Engineer: The target is a lipoyl-binding domain-containing protein from Chloroflexota.

Target sequence: MKYIAIIDDQKFVVAVTDEGIMTVSVDDKQCEIDFQHVPDTRLYSLLLNGKSYDLDIDHDEDTFNVMLDGIRYEVEVQDERTRRLATLRGSIGGSIGEILIKAPMPGVVVEVPVKVGQQVSQDETVIILESMKMQNEFKSPKDGLVSSVRVSEGDAIDQKTIMVTIS

Starting minibinder: SHEKEKMVEFLEEALEEDVYEFYDLLKELYDYAKEQPGNVDLIMALQMALNAVKNGKPDKAMYVLKEYVDN

This is the structural model for those sequences.
């Protein structure tokens, strides 16, 4: 599992594996650790590369306050996969109105199982396209009415060709 | 765009590690995009990419996603 730790605006990539013995790497540098919590306290005992450290760790949400040798470190931790997914989700964006179903790749129309005026549900197949030597079903992303059908069975079409519109 | 390029980079890294991780990530993006259906072109590209993985052709799935980014 990979995490991003941020200390004083410096970022560290931390990989953690727990297969009986916890292994940790920081920016791909392997660390041998033994990490023990003192129950019902904020105290931890860390053995790191043969040296023993006493830590006072407290946290609020994703921020950890670590006291080590009289020095306080404020550590923000982010799950790398979750952070990258959230960034991607934010870029997807949204709009309302008529839906244009366009071919993502060139291909040949195999079947058009809908007609103008037909009510379709989310996930209902509206086009089957042969592309990359595979049959690809394209499904309506919402409930709606087929407002146009711009391709026919047997048509060779290019990328970005509008095939069906749904309102 | 810069975000589209980051998406492809992230997906490509996932495929290099594990095809199951790659598929799960595609499915997660697809399910999210479908619930907020503003980017129809991405949804169609993801439907095609998921189909390619189900057909044992994850390289073709990446090809579809790269074409989406470039166009």
């Amino acid at each position: 599992m990979k995490y991003i730790a941020i200390i004083d605006d410096q970022k560290f990539v931390v990989a953690v594996t727990d297969e009986g013995i916890m292994t940790v790497s920081v920016d791909d540098k392997q660390c041998e650790i033994d990490f023990q919590h003192v129950p019902d306290t904020r105290l931890y005992s860390l053995l790191l590369n043969g040296k023993s450290y006493d830590l006072d760790i407290d946290h609020d949400e994703d921020t950890f306050n670590v006291m080590l040798d009289g020095i306080r470190y404020e550590v923000e931790v982010q799950d790398e996969r979750t952070r990258r997914l959230a960034t991607l989700r934010g870029s997807i964006g949204g709009s309302i109105g008529e839906i244009l179903i366009k071919a993502p790749m060139p291909g040949v129309v195999v079947e058009v199982p809908v007609k103008v005026g037909q009510q379709v549900s989310q996930d209902e197949t509206v086009i089957i396209l042969e592309s990359m030597k595979m049959q690809n079903e394209f499904k309506s992303p919402k409930d709606g009415l087929v407002s146009s059908v711009r391709v026919s069975e047997g048509d060779a079409i290019d990328q970005k060709t509008i095939m069906v519109t749904i309102s | 765009s810069h975000e589209k390029e980051k998406m492809v980079e992230f997906l490509e890294e996932a495929l290099e590690e594990d095809v199951y991780e790659f598929y799960d990530l595609l499915k997660e993006l697809y399910d999210y995009a479908k619930e907020q259906p503003g980017n129809v072109d991405l949804i169609m590209a993801l439907q095609m990419a998921l189909n390619a993985v189900k057909n044992g052709k994850p390289d073709k799935a990446m090809y579809v996603l790269k074409e989406y980014v470039d166009n």

Analyst: Every structure and outcome here is predicted by computer, and none is measured.

Engineer: The first variant is D41Q/K60A. The binder's Asp41, in helix 3, forms a salt bridge with target Lys102, and its Lys60, in helix 4, lies against target Met132. Is predicted binding diminished?

Analyst: Yes, diminished, so the starting design stays as the template for further edits. Ala60 still reaches Met132, but Gln41 finds no steady partner. Losing the charge pair is a plausible cost.

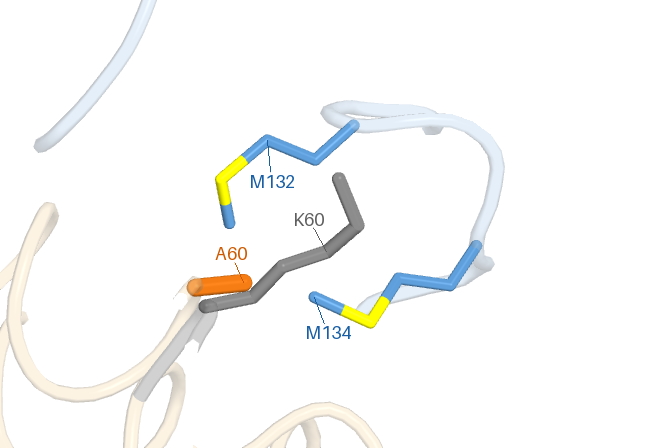
K60A beside target Met132 and Met134, with the old side chain gray, the new one orange and target residues blue. Here and below, any dashes link polar atoms that lie close in one sampled model; the text goes by what most predictions agree on, which may be fewer bonds.

Engineer: In A52N/V64M, Ala52 of helix 3 starts out against target Met134, and Val64 of helix 4 against target Met132. Does the variant hold on more tightly in the model?

Analyst: Seemingly not; its grip loosens sharply, and no reliable pose emerges. Both replacements are larger, so they may crowd these methionines.

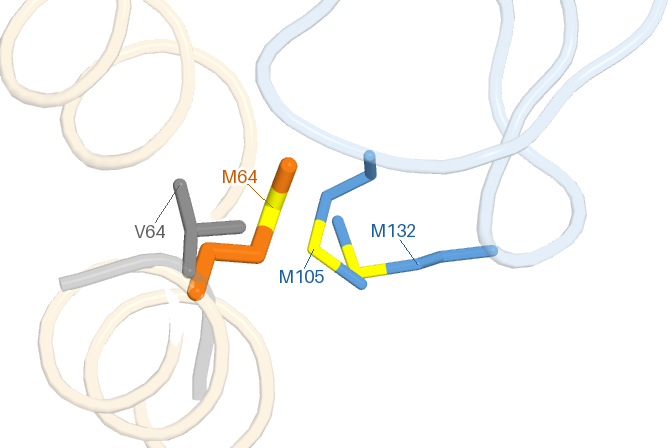
V64M near target Met105 and Met132, overlaid on the template's pose.

Engineer: Leu25 in helix 2 contacts target Leu85, Gln47 in helix 3 rests on target Lys139 and hydrogen-bonds to its backbone, and Lys60 meets target Met132. With L25N/Q47N/K60E, is the modelled hold any different?

Analyst: Yes, it loses hold. Asn25 only grazes Leu85, the shorter Asn47 bonds to the backbone of target Glu137 instead, and Glu60 stays on Met132. Thinner hydrophobic packing and the redirected bond could both contribute.

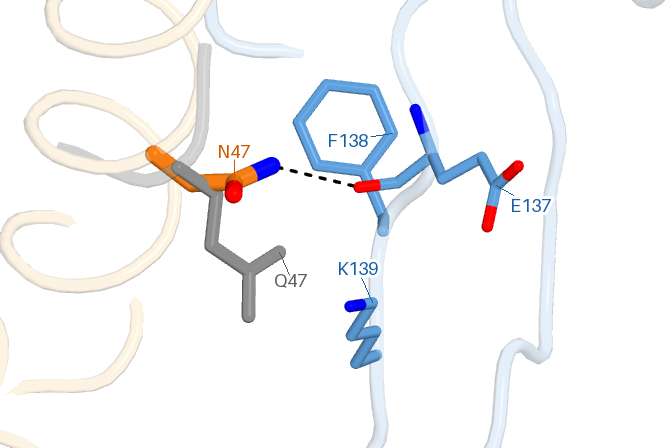
Q47N with target Glu137, Phe138 and Lys139.

Engineer: Q47Y/K57P replaces that same glutamine, along with loop residue Lys57, which touches target Met134. Tell me whether it gains or loses predicted affinity.

Analyst: It loses a great deal, leaving no dependable pose. Tyrosine may be too bulky to copy the glutamine's bond, and proline may distort the loop.

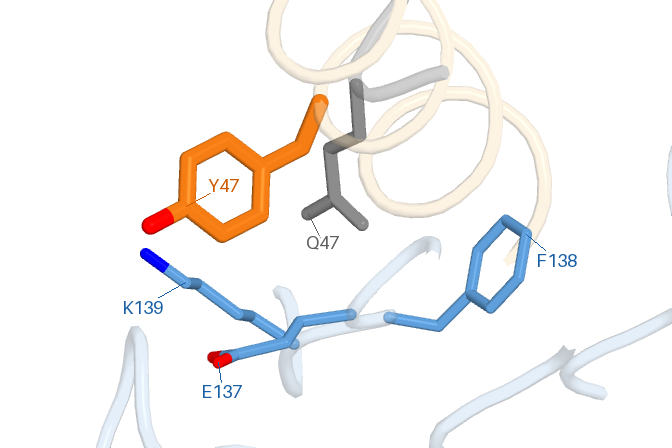
Q47Y by target Glu137, Phe138 and Lys139, overlaid on the template's pose.

Engineer: In helix 3, Met48 nestles among target Pro104, Met105, Met132, Asn136 and Phe138, while Asn51 hydrogen-bonds to target Asn136 and the Gln135 backbone. Terminal Asn71 bonds to target Gln159 and Lys160. Does M48E/N51D/N71S reduce the computed hold?

Analyst: Yes, greatly, and the binder cannot be placed with confidence. Glutamate would bury a charge in a mostly hydrophobic pocket, and aspartate lacks asparagine's hydrogen-bond donor. Either could be costly.

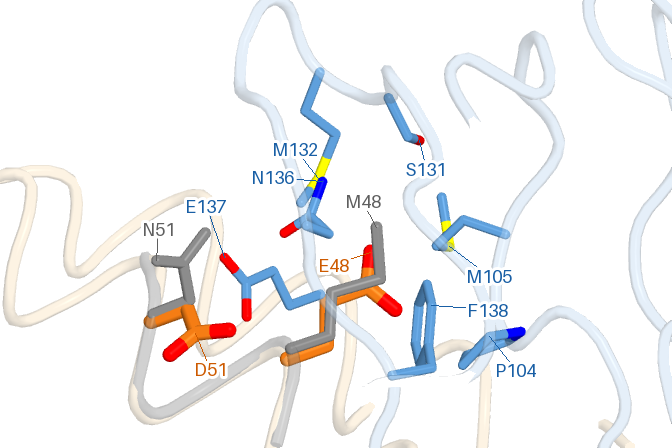
M48E and N51D near target Pro104, Met132, Asn136 and Phe138, overlaid on the template's pose.

Engineer: M48Y/N51Q puts larger, neutral residues in that pocket and at the neighboring hydrogen-bonding position. Is predicted binding diminished?

Analyst: Yes, severely. Tyr48 picks up target Met134 but misses Pro104 and Met132. Gln51 trades the original bonds for one to the target's Glu137 backbone. The site appears sensitive to shape as well as charge.

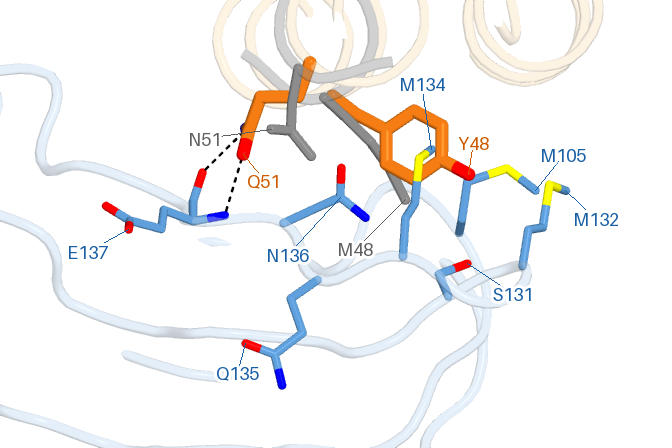
M48Y and N51Q among target Met105, Met132, Met134, Asn136 and Glu137.

Engineer: Next is E9M/A52E/E67R. Glu9 in helix 1 brushes target Arg84, Ala52 sits on target Met134, and Glu67 in helix 4 leans on target Met105. Is the modelled grip tighter?

Analyst: Seemingly not; it loosens greatly, although Arg67 adds hydrogen bonds to target Gln159. Met9 has no lasting contact. Glu52 presses on Met132 and Met134, while the binder's Met48 and Val64 lose Met132. A larger, charged residue at 52 may disturb that hydrophobic cluster.

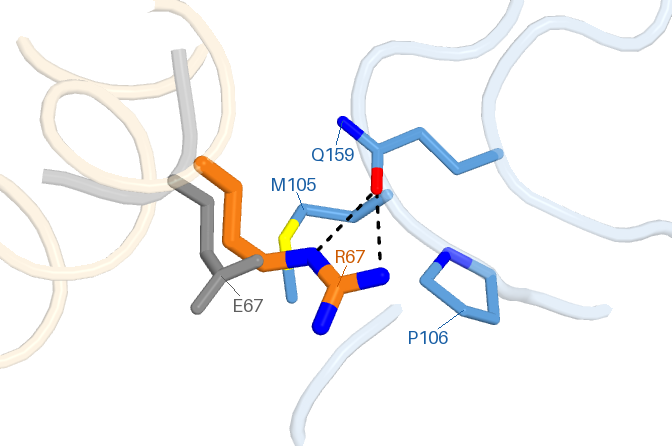
E67R with target Met105, Pro106 and Gln159.

Engineer: Val64 lies on target Met132, and Asn71 bonds to target Gln159 and Lys160. If we swap in V64Y/N71I, does the predicted hold change?

Analyst: Yes, it loses hold badly, with no trustworthy pose. Tyrosine may overfill the valine's space, and isoleucine has no side chain group for hydrogen bonding.

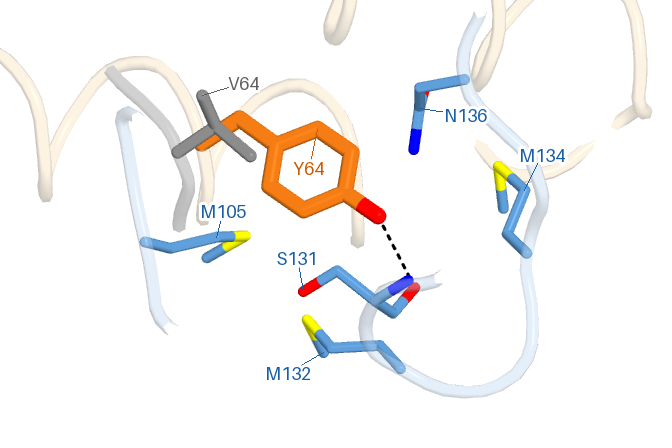
V64Y near target Met105, Met132, Met134 and Asn136.

Engineer: M44E/M48S changes Met44 in helix 3, which covers target Ile101 and Phe138, and Met48 in the adjoining pocket. Does computed affinity rise or fall?

Analyst: It falls steeply, and no convincing complex forms. A charged residue and a small polar one probably leave this hydrophobic surface poorly covered.

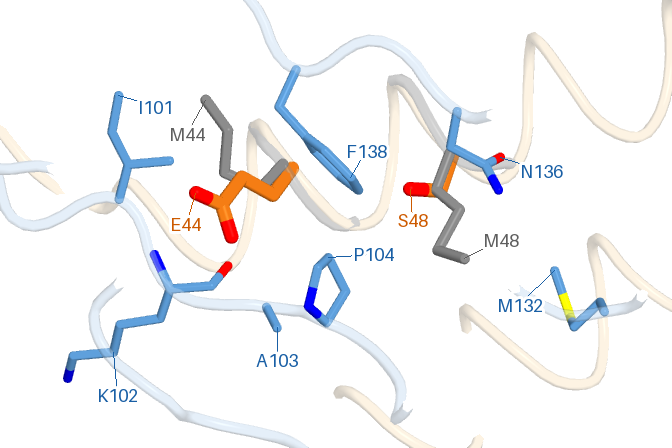
M44E and M48S by target Ile101, Pro104, Met132 and Phe138, overlaid on the template's pose.

Engineer: Phe10 in helix 1 spans target Arg81, Arg84, Leu85 and Leu88. Loop residue Gly38 skims target Gly93 to Ser95, and Met44 covers target Ile101 and Phe138. Does F10A/G38D/M44Q reduce the predicted hold?

Analyst: Yes, drastically, and the pose becomes uncertain. Hydrophobic contact is probably lost at two separate patches, and the loop may also miss glycine's flexibility.

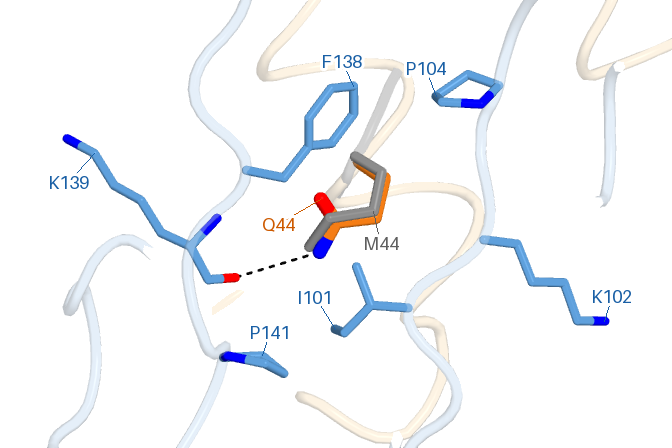
M44Q near target Ile101, Pro104 and Phe138.

Engineer: Glu13 in helix 1 pairs with target Arg84, Tyr32 in helix 2 lies on target Arg89 and Ile92, and Met44 on target Ile101 and Phe138. Is modelled binding diminished in E13M/Y32H/M44P?

Analyst: Yes, diminished. Met13 gives up the salt bridge, His32 keeps only Arg89, and Pro44 meets Pro104 and Phe138 but not Ile101. Each edit sheds a contact, so the cost may be shared.

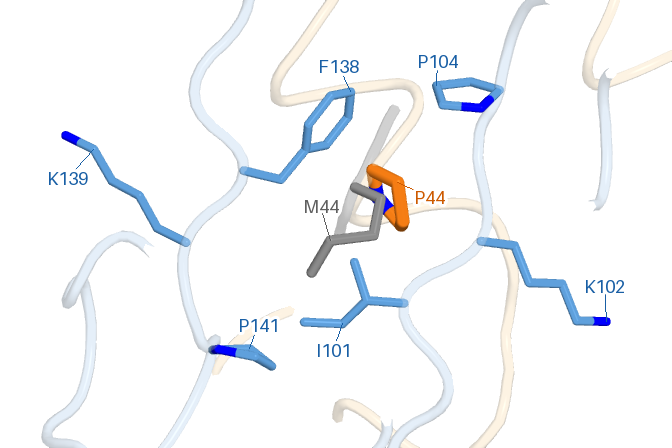
M44P near target Ile101, Pro104 and Phe138.

Engineer: Glu21 in helix 2 only just reaches target Arg81, and Leu42 in helix 3 rests on target Ile92. Does E21I/L42I hold on more tightly in the prediction?

Analyst: Seemingly not; its grip loosens. Ile21 lies against Arg81, but Ile42 scarcely meets Ile92. Branching nearer the backbone may spoil that fit, and a negative charge near the arginine is gone too.

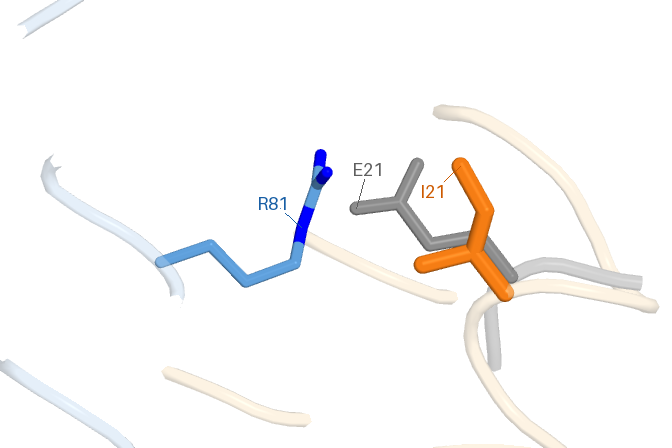
E21I beside target Arg81.

Engineer: Leu25 contacts target Leu85, loop residue Pro37 grazes target Ile99 and Pro141, and Gln47 bonds to the target's Lys139 backbone. Does L25M/P37G/Q47L alter the computed hold?

Analyst: Yes, it loses much of its hold and has no reliable pose. Leucine cannot make the glutamine's bond, and glycine may slacken the loop, though neither effect is isolated.

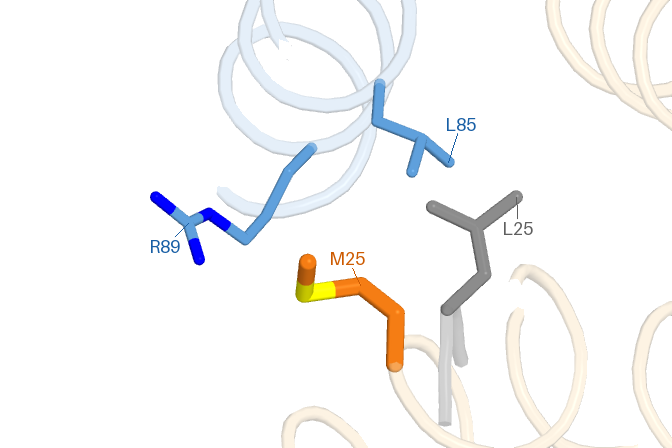
L25M near target Leu85 and Arg89.

Engineer: Lys34 in helix 2 forms a salt bridge with target Asp123, while Gln36 in the following loop has no steady partner. Tell me whether K34V/Q36K gains or loses predicted affinity.

Analyst: It gains affinity and becomes the template. Val34 lightly touches target Gln122 and Pro141, and Lys36 skims target Gly93 and Gly94. The binder's Tyr32 picks up target Leu85 and its Val40 picks up target Ile101, though its Leu29 leaves target Leu88. The salt bridge appears dispensable, but these contacts do not clearly explain the gain.

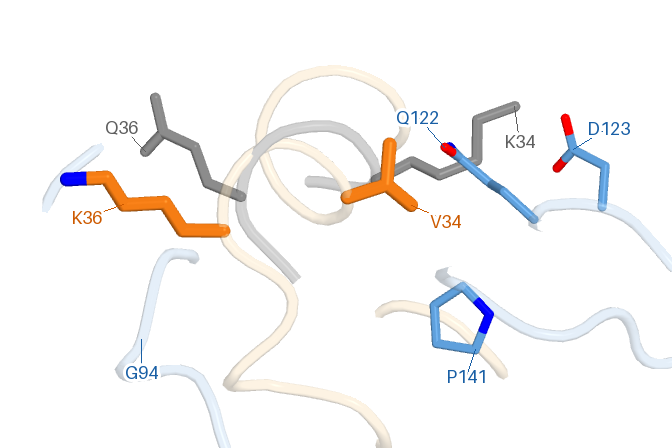
K34V and Q36K with target Gly94, Gln122, Asp123 and Pro141.

Engineer: On this template, Glu3 in helix 1 touches target Ser91, Tyr32 lies on target Leu85 and Arg89, and Lys57 meets target Met134. Does E3Y/Y32F/K57R reduce the modelled hold?

Analyst: No, the hold becomes firmer, and this variant is the new template. Tyr3 covers both Ser91 and target Ile92, Phe32 keeps the tyrosine's partners, and Arg57 has no steady contact. The binder's Leu29 regains Leu88, and its Lys36 and Gly38 form backbone hydrogen bonds with target Gly94. Fuller coverage of the target's helix and a better seated loop may account for it.

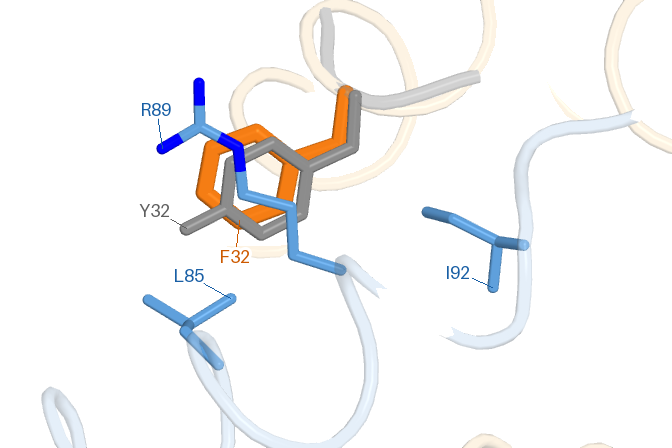
Y32F with target Leu85, Arg89 and Ile92.

Engineer: Asp24 in helix 2 brushes target Arg81, loop residue Asn39 hydrogen-bonds to the target's Ile92 backbone, and Ile43 in helix 3 rests on target Pro141. Is predicted binding diminished in D24W/N39Y/I43F?

Analyst: Yes, severely. Phe43 keeps Pro141, but Trp24 and Tyr39 find no stable partners. The pose shifts, and binder helix 1 loses target Leu88 and Ser91. The added bulk or the missing Asn39 bond may unseat it.

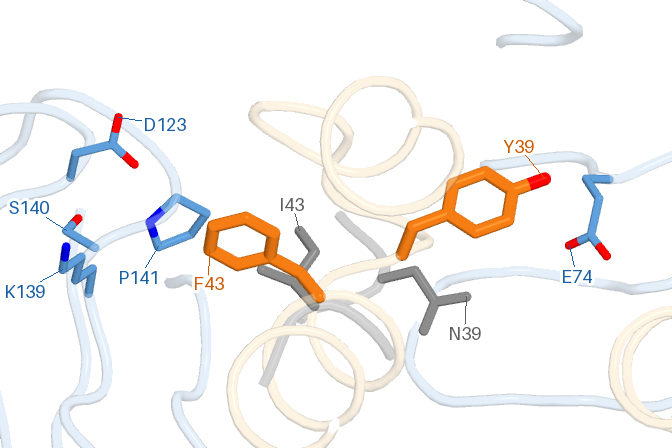
I43F and N39Y with target Asp123, Lys139 and Pro141, the old binder overlaid on the new pose.

Engineer: In helix 2, Leu29 sits against target Leu88 and Ile92, and Glu35 pairs with target Arg89. Does L29Q/E35R give a tighter computed grip?

Analyst: Seemingly not; its grip loosens. Neither new residue keeps a steady contact, and the binder shifts, losing helix 1 contacts. Glutamine probably suits the hydrophobic patch poorly, and Arg35 may repel Arg89.

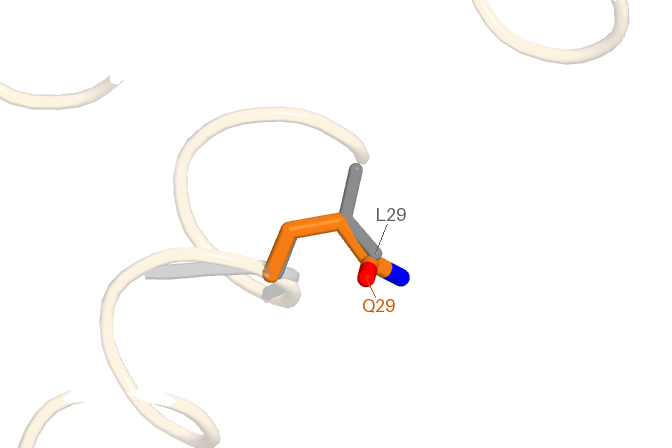
L29Q, with the old binder overlaid on the new pose and no target residue close enough to draw.

Engineer: Phe32 lies on target Leu85 and Arg89. In helix 3, Val40 meets target Ile99 and Ile101, and Met44 now covers target Ile101, Pro104 and Phe138. With F32Q/V40A/M44Q, is the predicted hold different?

Analyst: Yes, it loses hold heavily. Gln32 and Gln44 keep their neighbors and even bond to the backbones of target Leu85 and Lys102, respectively, while Ala40 only grazes target Ile99 and Leu100. The new bonds apparently cannot repay the lost hydrophobic packing.

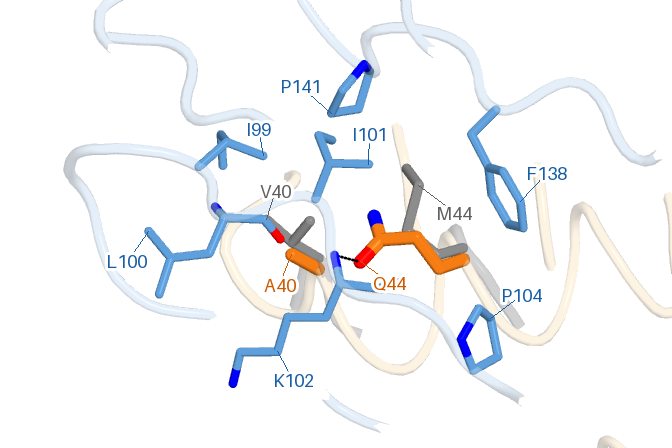
M44Q and V40A with target Ile99, Ile101, Lys102, Pro104 and Phe138.

Engineer: F10E/M44Q/V64I changes Phe10 on the target's helix, Met44 on target Ile101, Pro104 and Phe138, and Val64 on target Met105 and Met132. Does modelled affinity rise or fall?

Analyst: It falls sharply, with no credible pose. Polar residues at two hydrophobic positions are the likely cause, although the larger Ile64 may contribute.

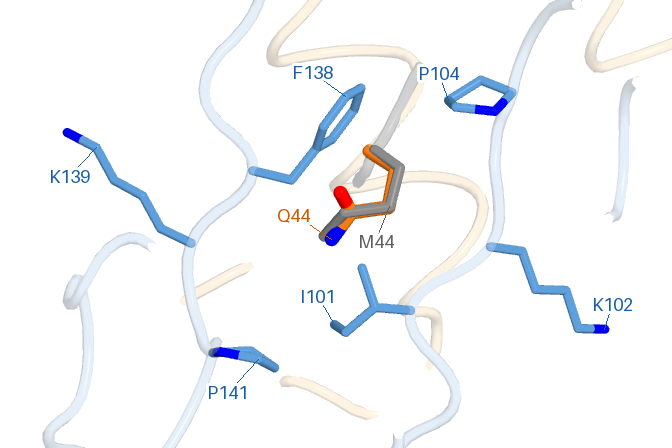
M44Q by target Ile101, Pro104 and Phe138.

Engineer: Which design is best overall, and what does this target want?

Analyst: The best carries E3Y/Y32F/K34V/Q36K/K57R. It is predicted to bind far better than the start, with a confidently modelled interface.

Final sequence: SHYKEKMVEFLEEALEEDVYEFYDLLKELYDFAVEKPGNVDLIMALQMALNAVKNGRPDKAMYVLKEYVDN

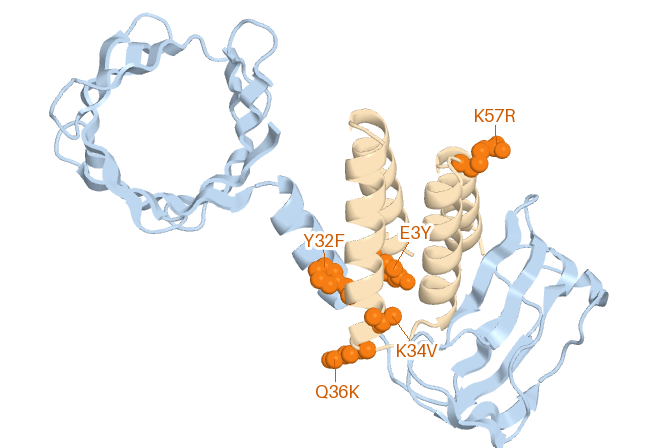
The final complex, target pale blue and binder pale orange, with side chains that differ from the start as orange spheres.

Analyst: Edits always come in groups, so single positions are judged by inference. Along the target's helix, the predictions favor aromatic residues at binder positions 3, 10 and 32 and leucines at 25, 29 and 42, covering target Leu85, Leu88 and Ile92. Glutamates at 13, 21, 28 and 35 complement the target's arginines, and the binder's loop is anchored by backbone bonds to target Gly94 and by Asn39.

On the target's strands and nearby loops, they favor hydrophobic Val40, Met44 and Met48 from the binder, with compact Ala52 and Val64 against the target's methionines. The binder's Gln47 and Asn51 supply hydrogen bonds to the target's backbone, and its Asp41 pairs with target Lys102.

They disfavor polar or charged replacements in the hydrophobic patches, extra bulk at 48, 52 or 64, and changes to Gln47 or Asn51. An added hydrogen bond does not appear to make up for disturbed packing.